# Self-test: Pairing a Helical Minibinder with RecX

The target is the regulatory protein RecX, known for modulating the recombinase RecA. Both the structures and the direction of every binding change described here are computed predictions, and no experiment has confirmed them.

The site poses a mixed chemical problem. The target's helices offer positive charge (K104, R106, K110, R160) close to greasy or aromatic surface (I103, V107, F153, A157, L164). Acidic residues (E108, E120, E171) and polar ones (N161, Q165, S170) sit among them. A binder must match charge with opposite charge, cover the greasy parts, and avoid placing like beside like.

The target: MIEKDHQSDRENSGFKLDKKKKSNTTVSQSFTVNEIRDKLAKYCAYQDRCHWEVENKMREFNLIPEAYEEILIYLIQNDFLNEDRFARSFVRGKFNQKNWGRIKIRVELKKRRIPSKMIESALGEIDEEDYFKTLQKLFEKKKESLKNDRESFKKKAKIRNYLLQKGFESEIIAELFR

The starting minibinder: MEKFDPNLPPEEKKKAYRRFYDESLLILKENADDLTLEERLEIFKKEFKEYLGEAYNEELYEKYKEEFKSVFEEQ

Co-folded model of the target and the binder:
């Protein structure tokens, strides 16, 4: 059903679905392509998104392929969606807020289909001195939390495994114990 | 994914092996679906063969296998 009285057809889409698919909802709603586009623009404006996230979000709507591509192009052309900006924001946020090492950040960006060259460029923005300072701080904090553990060998393994889980490189972790 | 380049200088090959190992280790530590150590090693070996292709050799795998085992057995 197409609402023509007060809508422009300039988007090449009068397609309207009578139902909206949401997880665990019994209420069915239809949205125009322009309404869906506006919702996705807000989704991207709230925080930087990658293509993979936006594509997954769009699957919640029953769009024909032409409308799907039209919305994606709109988001890119209007700079709502920028994968390089996403990757750099992701690296900054995960390193500064979650203390993730480069291995974990790289793995997570690969899951989001970010190209390898873009990932490495974004990771290169981490200052190496700050990276080591963060690693050293995590090492000392974990070591302090284990001060009552009487088995020295077991302490080293616990600290090593903690830092591996945070996503730091095995060789740089090994250097902390020398 | 990014393929292993067999024409890399030896030091760059070592870095590539190490990076692949570190990523594989992290993935297999986080996916604790009641996999035994042996099942995790089988996955690592399969992925390592696929990554290296013709550059794969058993001696190289055996070195990383021992390091992998030490991470899971020292808990």
């Amino acid at each position: 059903m197409i609402e023509k009285d007060h809508q422009s057809d300039r988007e090449n889409s009068g397609f309207k679905l009578d139902k909206k698919k949401k997880s665990n909802t019994t209420v069915s709603q239809s949205f125009t392509v322009n309404e869906i586009r506006d919702k996705l623009a807000k989704y991207c404006a709230y925080q930087d998104r990658c293509h993979w996230e936006v594509e997954n979000k769009m699957r919640e709507f029953n769009l024909i392929p032409e409308a799907y591509e039209e919305i994606l192009i709109y988001l890119i052309q209007n700079d709502f969606l920028n994968e390089d900006r996403f990757a750099r924001s992701f690296v900054r946020g995960k390193f500064n807020q979650k203390n993730w090492g480069r291995i974990k950040i790289r793995v997570e960006l690969k899951k989001r289909r970010i190209p390898s060259k873009m990932i490495e460029s974004a990771l290169g923005e981490i200052d190496e001195e700050d990276y080591f300072k963060t690693l050293q701080k995590l090492f000392e904090k974990k070591k302090e939390s284990l001060k009552n553990d009487r088995e020295s060998f077991k302490k080293k393994a616990k600290i090593r495994n903690y830092l591996l889980q945070k996503g730091f490189e095995s060789e740089i972790i090994a250097e902390l114990f020398r | 994914m990014e393929k292993f380049d067999p024409n890399l200088p030896p030091e760059e090959k070592k870095k590539a092996y190490r990076r692949f190992y570190d990523e594989s280790l992290l993935i297999l530590k986080e996916n604790a679906d009641d996999l035994t150590l042996e099942e995790r090693l089988e996955i690592f070996k399969k992925e390592f063969k696929e990554y290296l292709g013709e550059a794969y050799n058993e001696e190289l795998y055996e070195k990383y296998k021992e390091e992998f085992k030490s991470v899971f057995e020292e808990q």

The starting binder leans mostly on helix 1, with help from helix 3 and the loop at its C-terminal end. In its model, the binder's E23 and E30 form salt bridges with basic target residues, while L25, L26 and I27 pack on the target's helices. For each question, try to guess the answer before reading on.

## Helix 1 near R106, and the C-terminal loop

Can you help me understand the joint effect of R19->Q in helix 1 and E74->F in the C-terminal loop on how well the binder recognises the target? Recognition is predicted to improve, and this design becomes the current lead. R19 packs on the target's R106 despite their like charges, and forms a salt bridge with E120. Q19 keeps the packing and loses both charge effects. E74 has a salt bridge with R160, whereas F74 packs on F153 and A157. The binder's V71 also gains a backbone hydrogen bond to N161. Relief from the R19–R106 repulsion may help, but the pair alone cannot say which mutation matters.

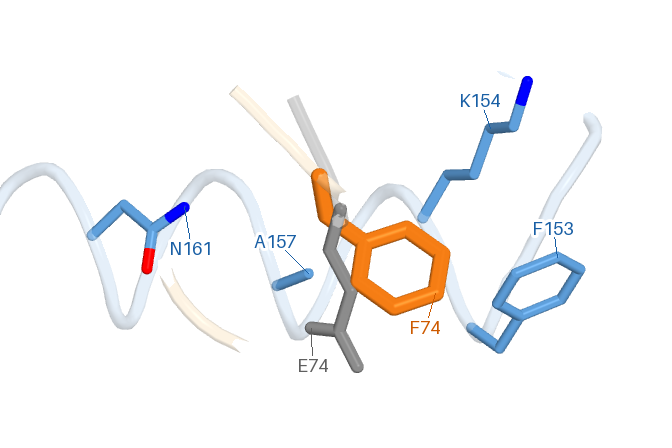
Close-up of E74->F, with the old side chain in gray, the new one in orange, and the target's F153, K154, A157 and N161 in blue. These views use one predicted model apiece and draw its polar contacts as dashes; the text goes by what most predictions agree on, which may be fewer bonds.

How does D22->N, in helix 1, compare with the current lead in affinity for the target? It is predicted to fall short, so the lead stays. D22 packs on I103 and S170, and hydrogen-bonds to S170 and its backbone. N22 keeps those hydrogen bonds and adds one to E171, but no longer packs on S170. The binder's E67 gains a hydrogen bond to S170 too. The contacts do not clearly explain the loss; the missing negative charge is one possible reason.

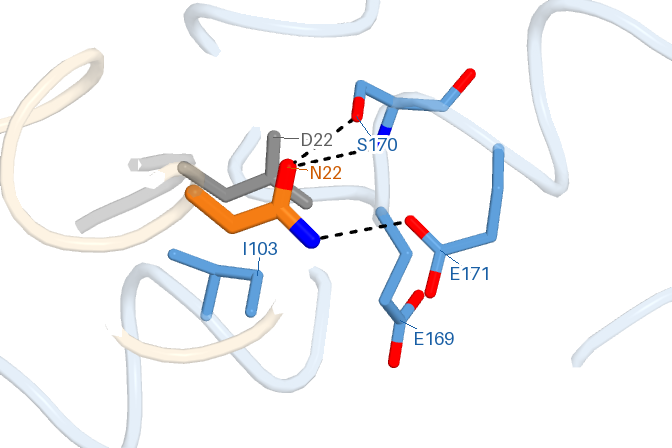
Close-up of D22->N beside the target's I103, E169, S170 and E171.

How would K63->E, a charge reversal in helix 3, change the interaction with the target? The prediction is that it likely wouldn't, and the lead is kept. Neither K63 nor E63 makes a steady contact with the target, so the swap probably has little to act on.

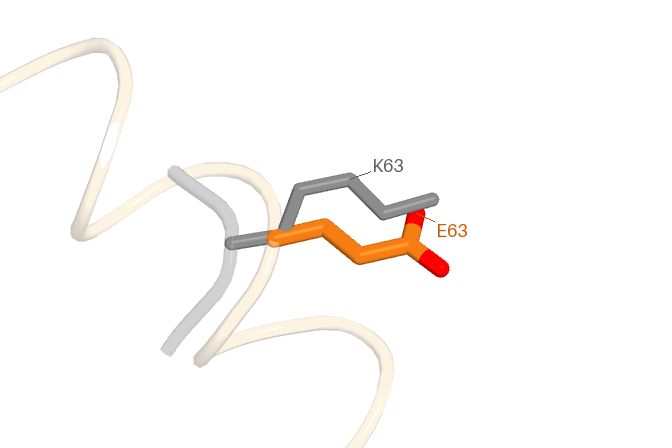
Close-up of K63->E, with no target residue close enough to be drawn.

What is the effect of F74->E, which restores the original acid in the C-terminal loop while Q19 stays? Recognition is predicted to look essentially the same, and F74 remains in the lead. F74 packs on F153 and A157; E74 only grazes A157 and N161, and V71 loses its backbone hydrogen bond to N161. This variant amounts to the starting design with R19->Q alone, so the earlier gain does not seem to depend on F74.

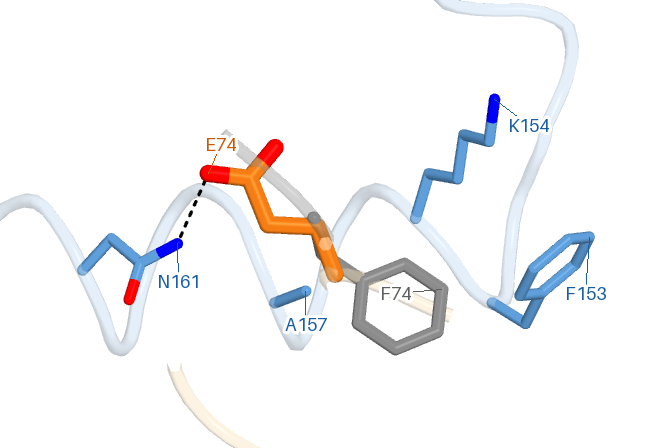
Close-up of F74->E beside the target's F153, K154, A157 and N161.

## Around N161, L164 and S170

How does the K29->M variant, changed in helix 1, compare with the current lead in affinity? It is predicted to outperform it, and M29 joins the lead. K29 makes only light contact with N161 and Q165, while M29 packs on N161, L164 and Q165. An uncharged, greasy side chain plausibly suits L164 better than a lysine does. Elsewhere, the binder's S70 gains a hydrogen bond to R160, and E30 loses one to Q165.

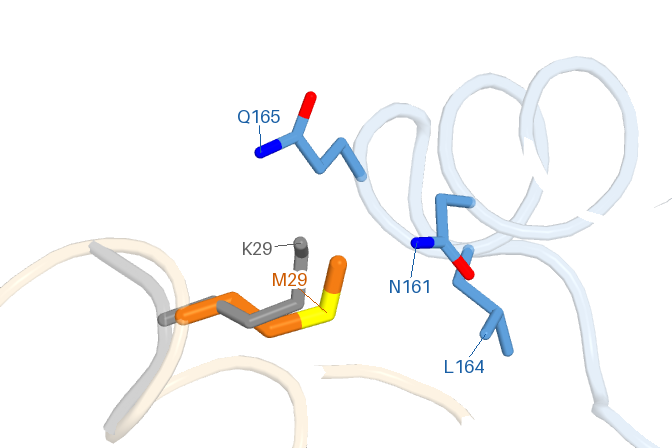
Close-up of K29->M beside the target's N161, L164 and Q165.

How would D22->E in helix 1 and S70->D in helix 3, made together, change the interaction? They are predicted to weaken it greatly, and the lead stands. E22 still packs on I103 and hydrogen-bonds to S170, but loses its bond to that residue's backbone. S70 hydrogen-bonds to R160 through both side chain and backbone; D70 instead packs on A157, with a backbone hydrogen bond to N161. New contacts appear from E2 to S116, and from E67 and F68 to R160. Against these, R18 stops packing on E171, L25 stops packing on L164, and V71 loses its bond to N161. The lost packing may account for the drop, though the blame cannot be divided between the two mutations.

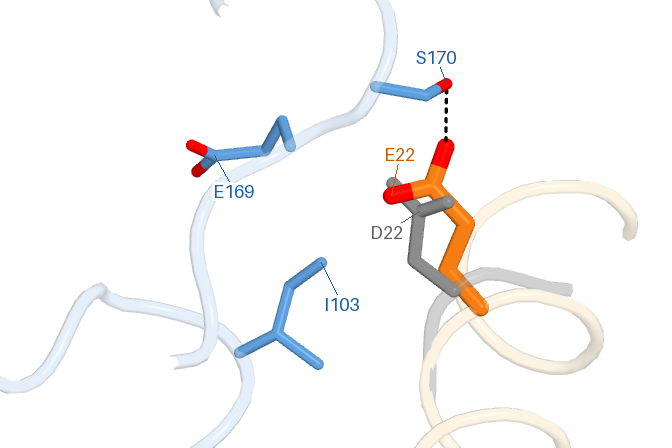
Close-up of D22->E beside the target's I103, E169 and S170.

What does N57->S, in a binder loop, do to recognition of the target? Recognition is predicted to be essentially unchanged, and the lead keeps N57. Both residues are small and polar, and neither makes a steady contact.

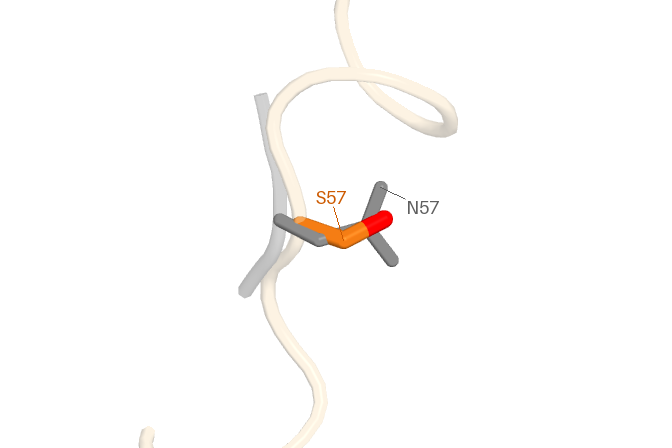
Close-up of N57->S, with no target residue close enough to be drawn.

With M29 now in place, how does D22->N combined with A55->D, a loop mutation, compare with the current lead? It is predicted to match it closely, so nothing is carried forward. N22 again trades packing on S170 for a hydrogen bond to E171. Position 55 has no steady contact before or after. F74 gains packing on K154, while salt bridges from E2 to K110 and from R18 to E171 disappear. These gains and losses may roughly offset one another.

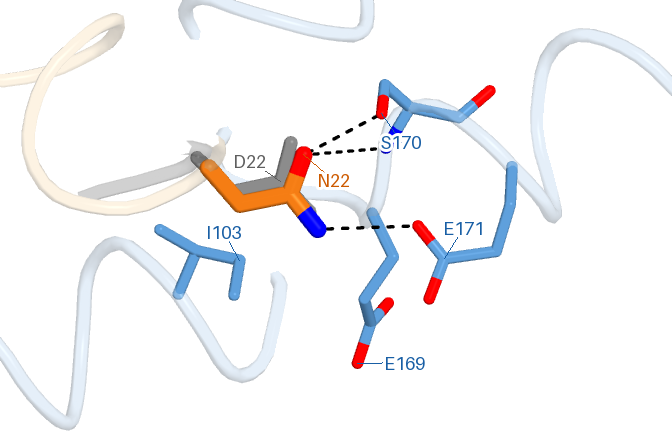
Close-up of D22->N, from the design that also carries A55->D, beside the target's I103, E169, S170 and E171.

## From one end of the binder to the other

How would F74->N change the interaction at the C-terminal loop? It likely wouldn't, by prediction, and F74 stays. N74 gives up the packing on F153 and A157, keeping only a light touch on A157, while E2 gains a hydrogen bond to S116. As with glutamate here, losing the aromatic ring appears to cost little.

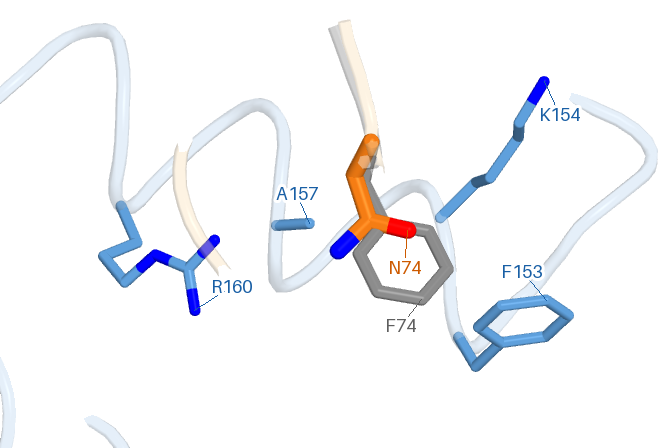
Close-up of F74->N beside the target's F153, K154, A157 and R160.

What happens to recognition when D22->N is made alone on the lead that carries M29? It is predicted to look essentially the same, and D22 is retained. N22 has the same contacts as before. E2 swaps its salt bridge with K110 for packing on S116, and R18 loses its salt bridge with E171. The same mutation was predicted to hurt before M29 arrived; the contacts do not explain why the penalty fades.

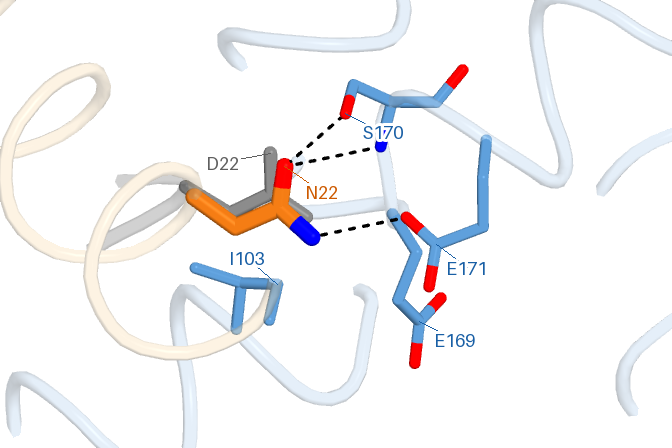
Close-up of D22->N, made alone on the M29 lead, beside the target's I103, E169, S170 and E171.

How does E2->A, in the N-terminal loop, compare with the current lead in affinity? The two are predicted to be closely matched, and E2 stays. E2 has a salt bridge with K110, whereas A2 merely brushes S116. The charge pairing is sensible chemistry, but this single link seems to contribute little.

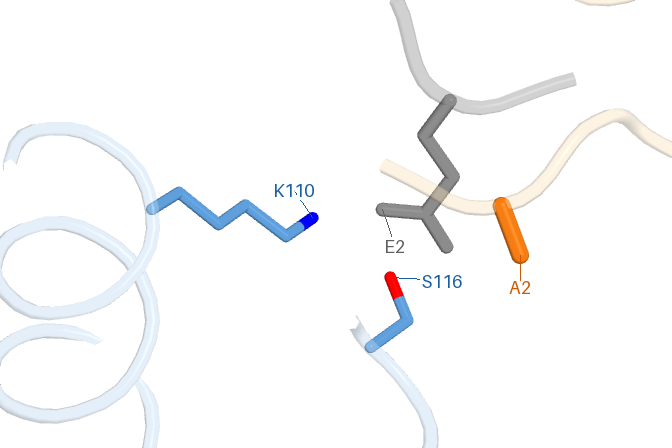
Close-up of E2->A beside the target's K110 and S116.

How would D22->N together with E66->K, in helix 3, change the interaction? The prediction is no real change, and the lead holds. N22 repeats its familiar exchange, and R18 again loses its salt bridge with E171. Position 66 has no steady target contact with either charge, which fits its apparent indifference.

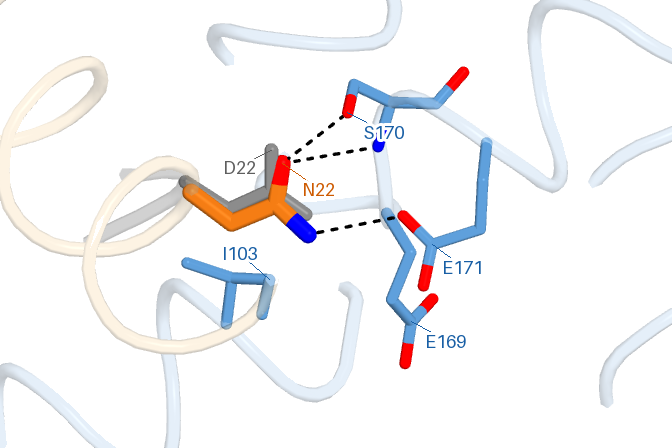
Close-up of D22->N, from the design that also carries E66->K, beside the target's I103, E169, S170 and E171.

What do F4->L, in the N-terminal loop, and D22->N do together to recognition? Recognition is predicted to stay about level, and neither mutation is kept. F4 and L4 are both greasy, and neither steadily touches the target. N22 gains E171 and loses its packing on S170, while the R18–E171 salt bridge goes.

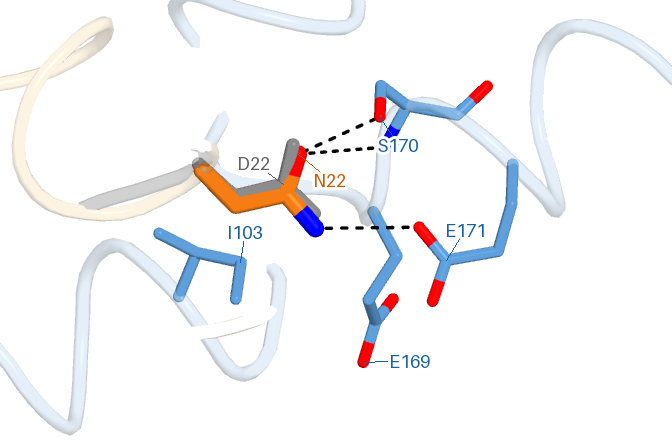
Close-up of D22->N, from the design that also carries F4->L, beside the target's I103, E169, S170 and E171.

## Helix 3 beside R160

How does S70->E compare with the current lead in affinity for the target? It is predicted to perform about equally, so S70 remains. S70 hydrogen-bonds to R160 through side chain and backbone; E70 keeps only the backbone bond, and E2 gains a hydrogen bond to S116. An acid near R160 looks attractive on charge grounds, yet the model shows no salt bridge.

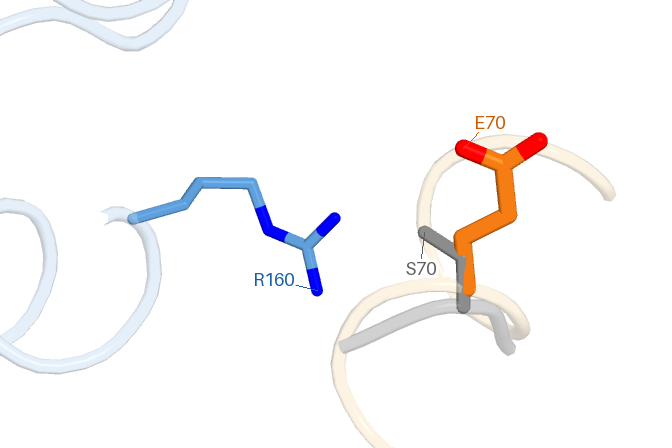
Close-up of S70->E beside the target's R160.

How would K63->E change the interaction now that M29 is in the lead? It likely wouldn't, according to the prediction, and K63 stays. The position still has no steady contact with the target, whichever charge it carries.

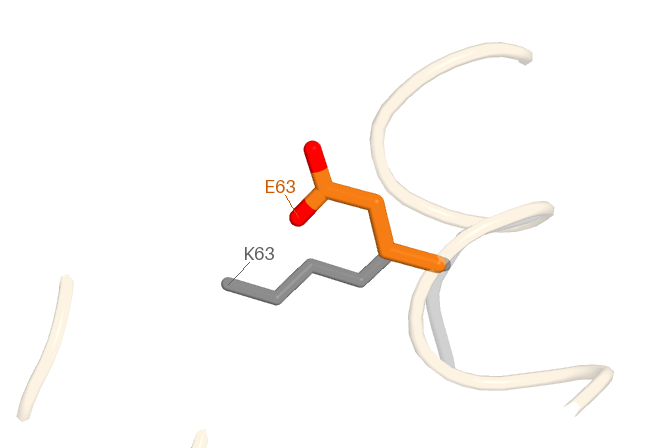
Close-up of K63->E on the M29 lead, with no target residue close enough to be drawn.

What does S70->R, which puts a positive charge near R160, do to recognition? It is predicted to leave recognition essentially the same, and the lead is unchanged. R70 loses the side-chain hydrogen bond but keeps the backbone one, and F74 gains packing on K154. That surviving backbone bond, shared with E70, may help explain the tolerance of either charge.

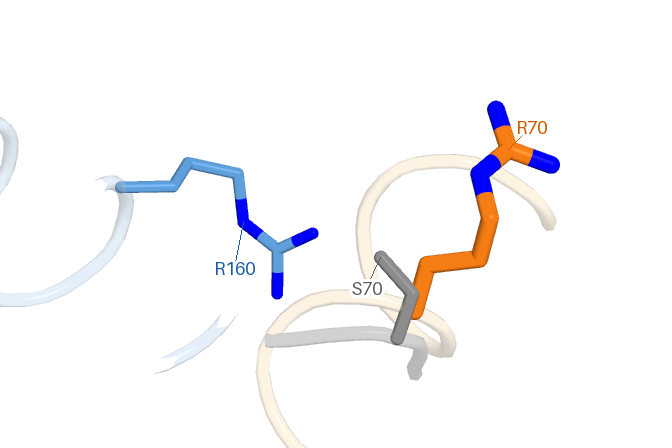
Close-up of S70->R beside the target's R160.

How does the variant with D22->N and N57->S compare with the current lead? It is predicted to come out level, and the lead stays as it is. N22 makes its usual exchange, position 57 remains without steady contact, and the salt bridges E2–K110 and R18–E171 are lost. Those losses again bring no clear predicted penalty.

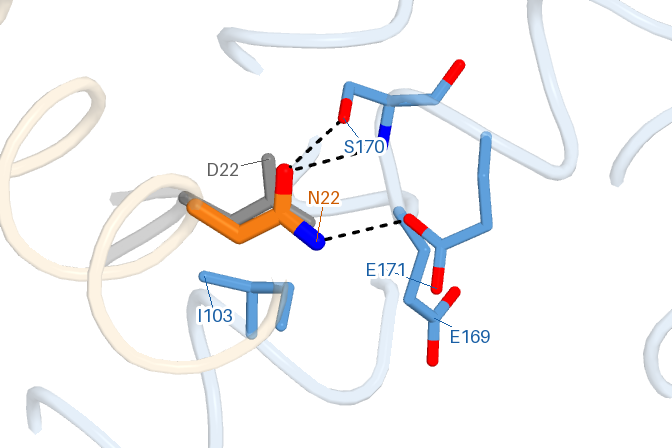
Close-up of D22->N, from the design that also carries N57->S, beside the target's I103, E169, S170 and E171.

## The assembled interface

The overall best design carries R19->Q, K29->M and E74->F. It is predicted to bind far better than the starting design, and its interface is modelled with confidence.

The best design: MEKFDPNLPPEEKKKAYRQFYDESLLILMENADDLTLEERLEIFKKEFKEYLGEAYNEELYEKYKEEFKSVFEFQ

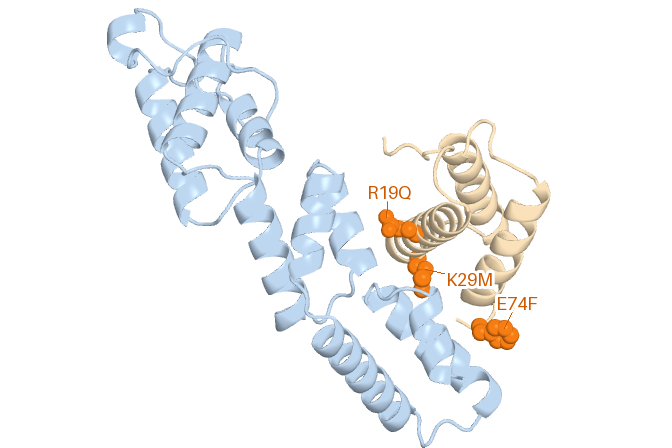
The whole final complex, with the target in pale blue, the binder in pale orange, and the side chains that differ from the start as orange spheres.

## What this target wants from a binder

The predictions favor a helix 1 that carries most of the interface. At position 19, they favor a polar, uncharged side chain that packs on R106 without adding another positive charge. At position 29, they favor a greasy one, such as methionine, to cover L164 and its neighbours N161 and Q165. L25, L26 and I27 supply further greasy contact, while E23 and E30 pair with R106, K110 and K104. Those five were never varied, so keeping them is sensible rather than proven.

Position 22 suits a short, polar side chain that hydrogen-bonds to S170. Aspartate is the safer choice, since asparagine is predicted to cost binding in one context and be neutral in another. Avoid combining glutamate at 22 with aspartate at 70; which of them does the harm is unresolved. Position 70 otherwise tolerates serine, glutamate or arginine.

At position 74, phenylalanine adds packing but seems optional, as does the salt bridge from E2. Changes at 4, 55, 57, 63 and 66, away from steady contact, are not expected to help much. The broader lesson is to put effort where side chains meet the target, and to judge a contact by its predicted effect, not by its mere presence.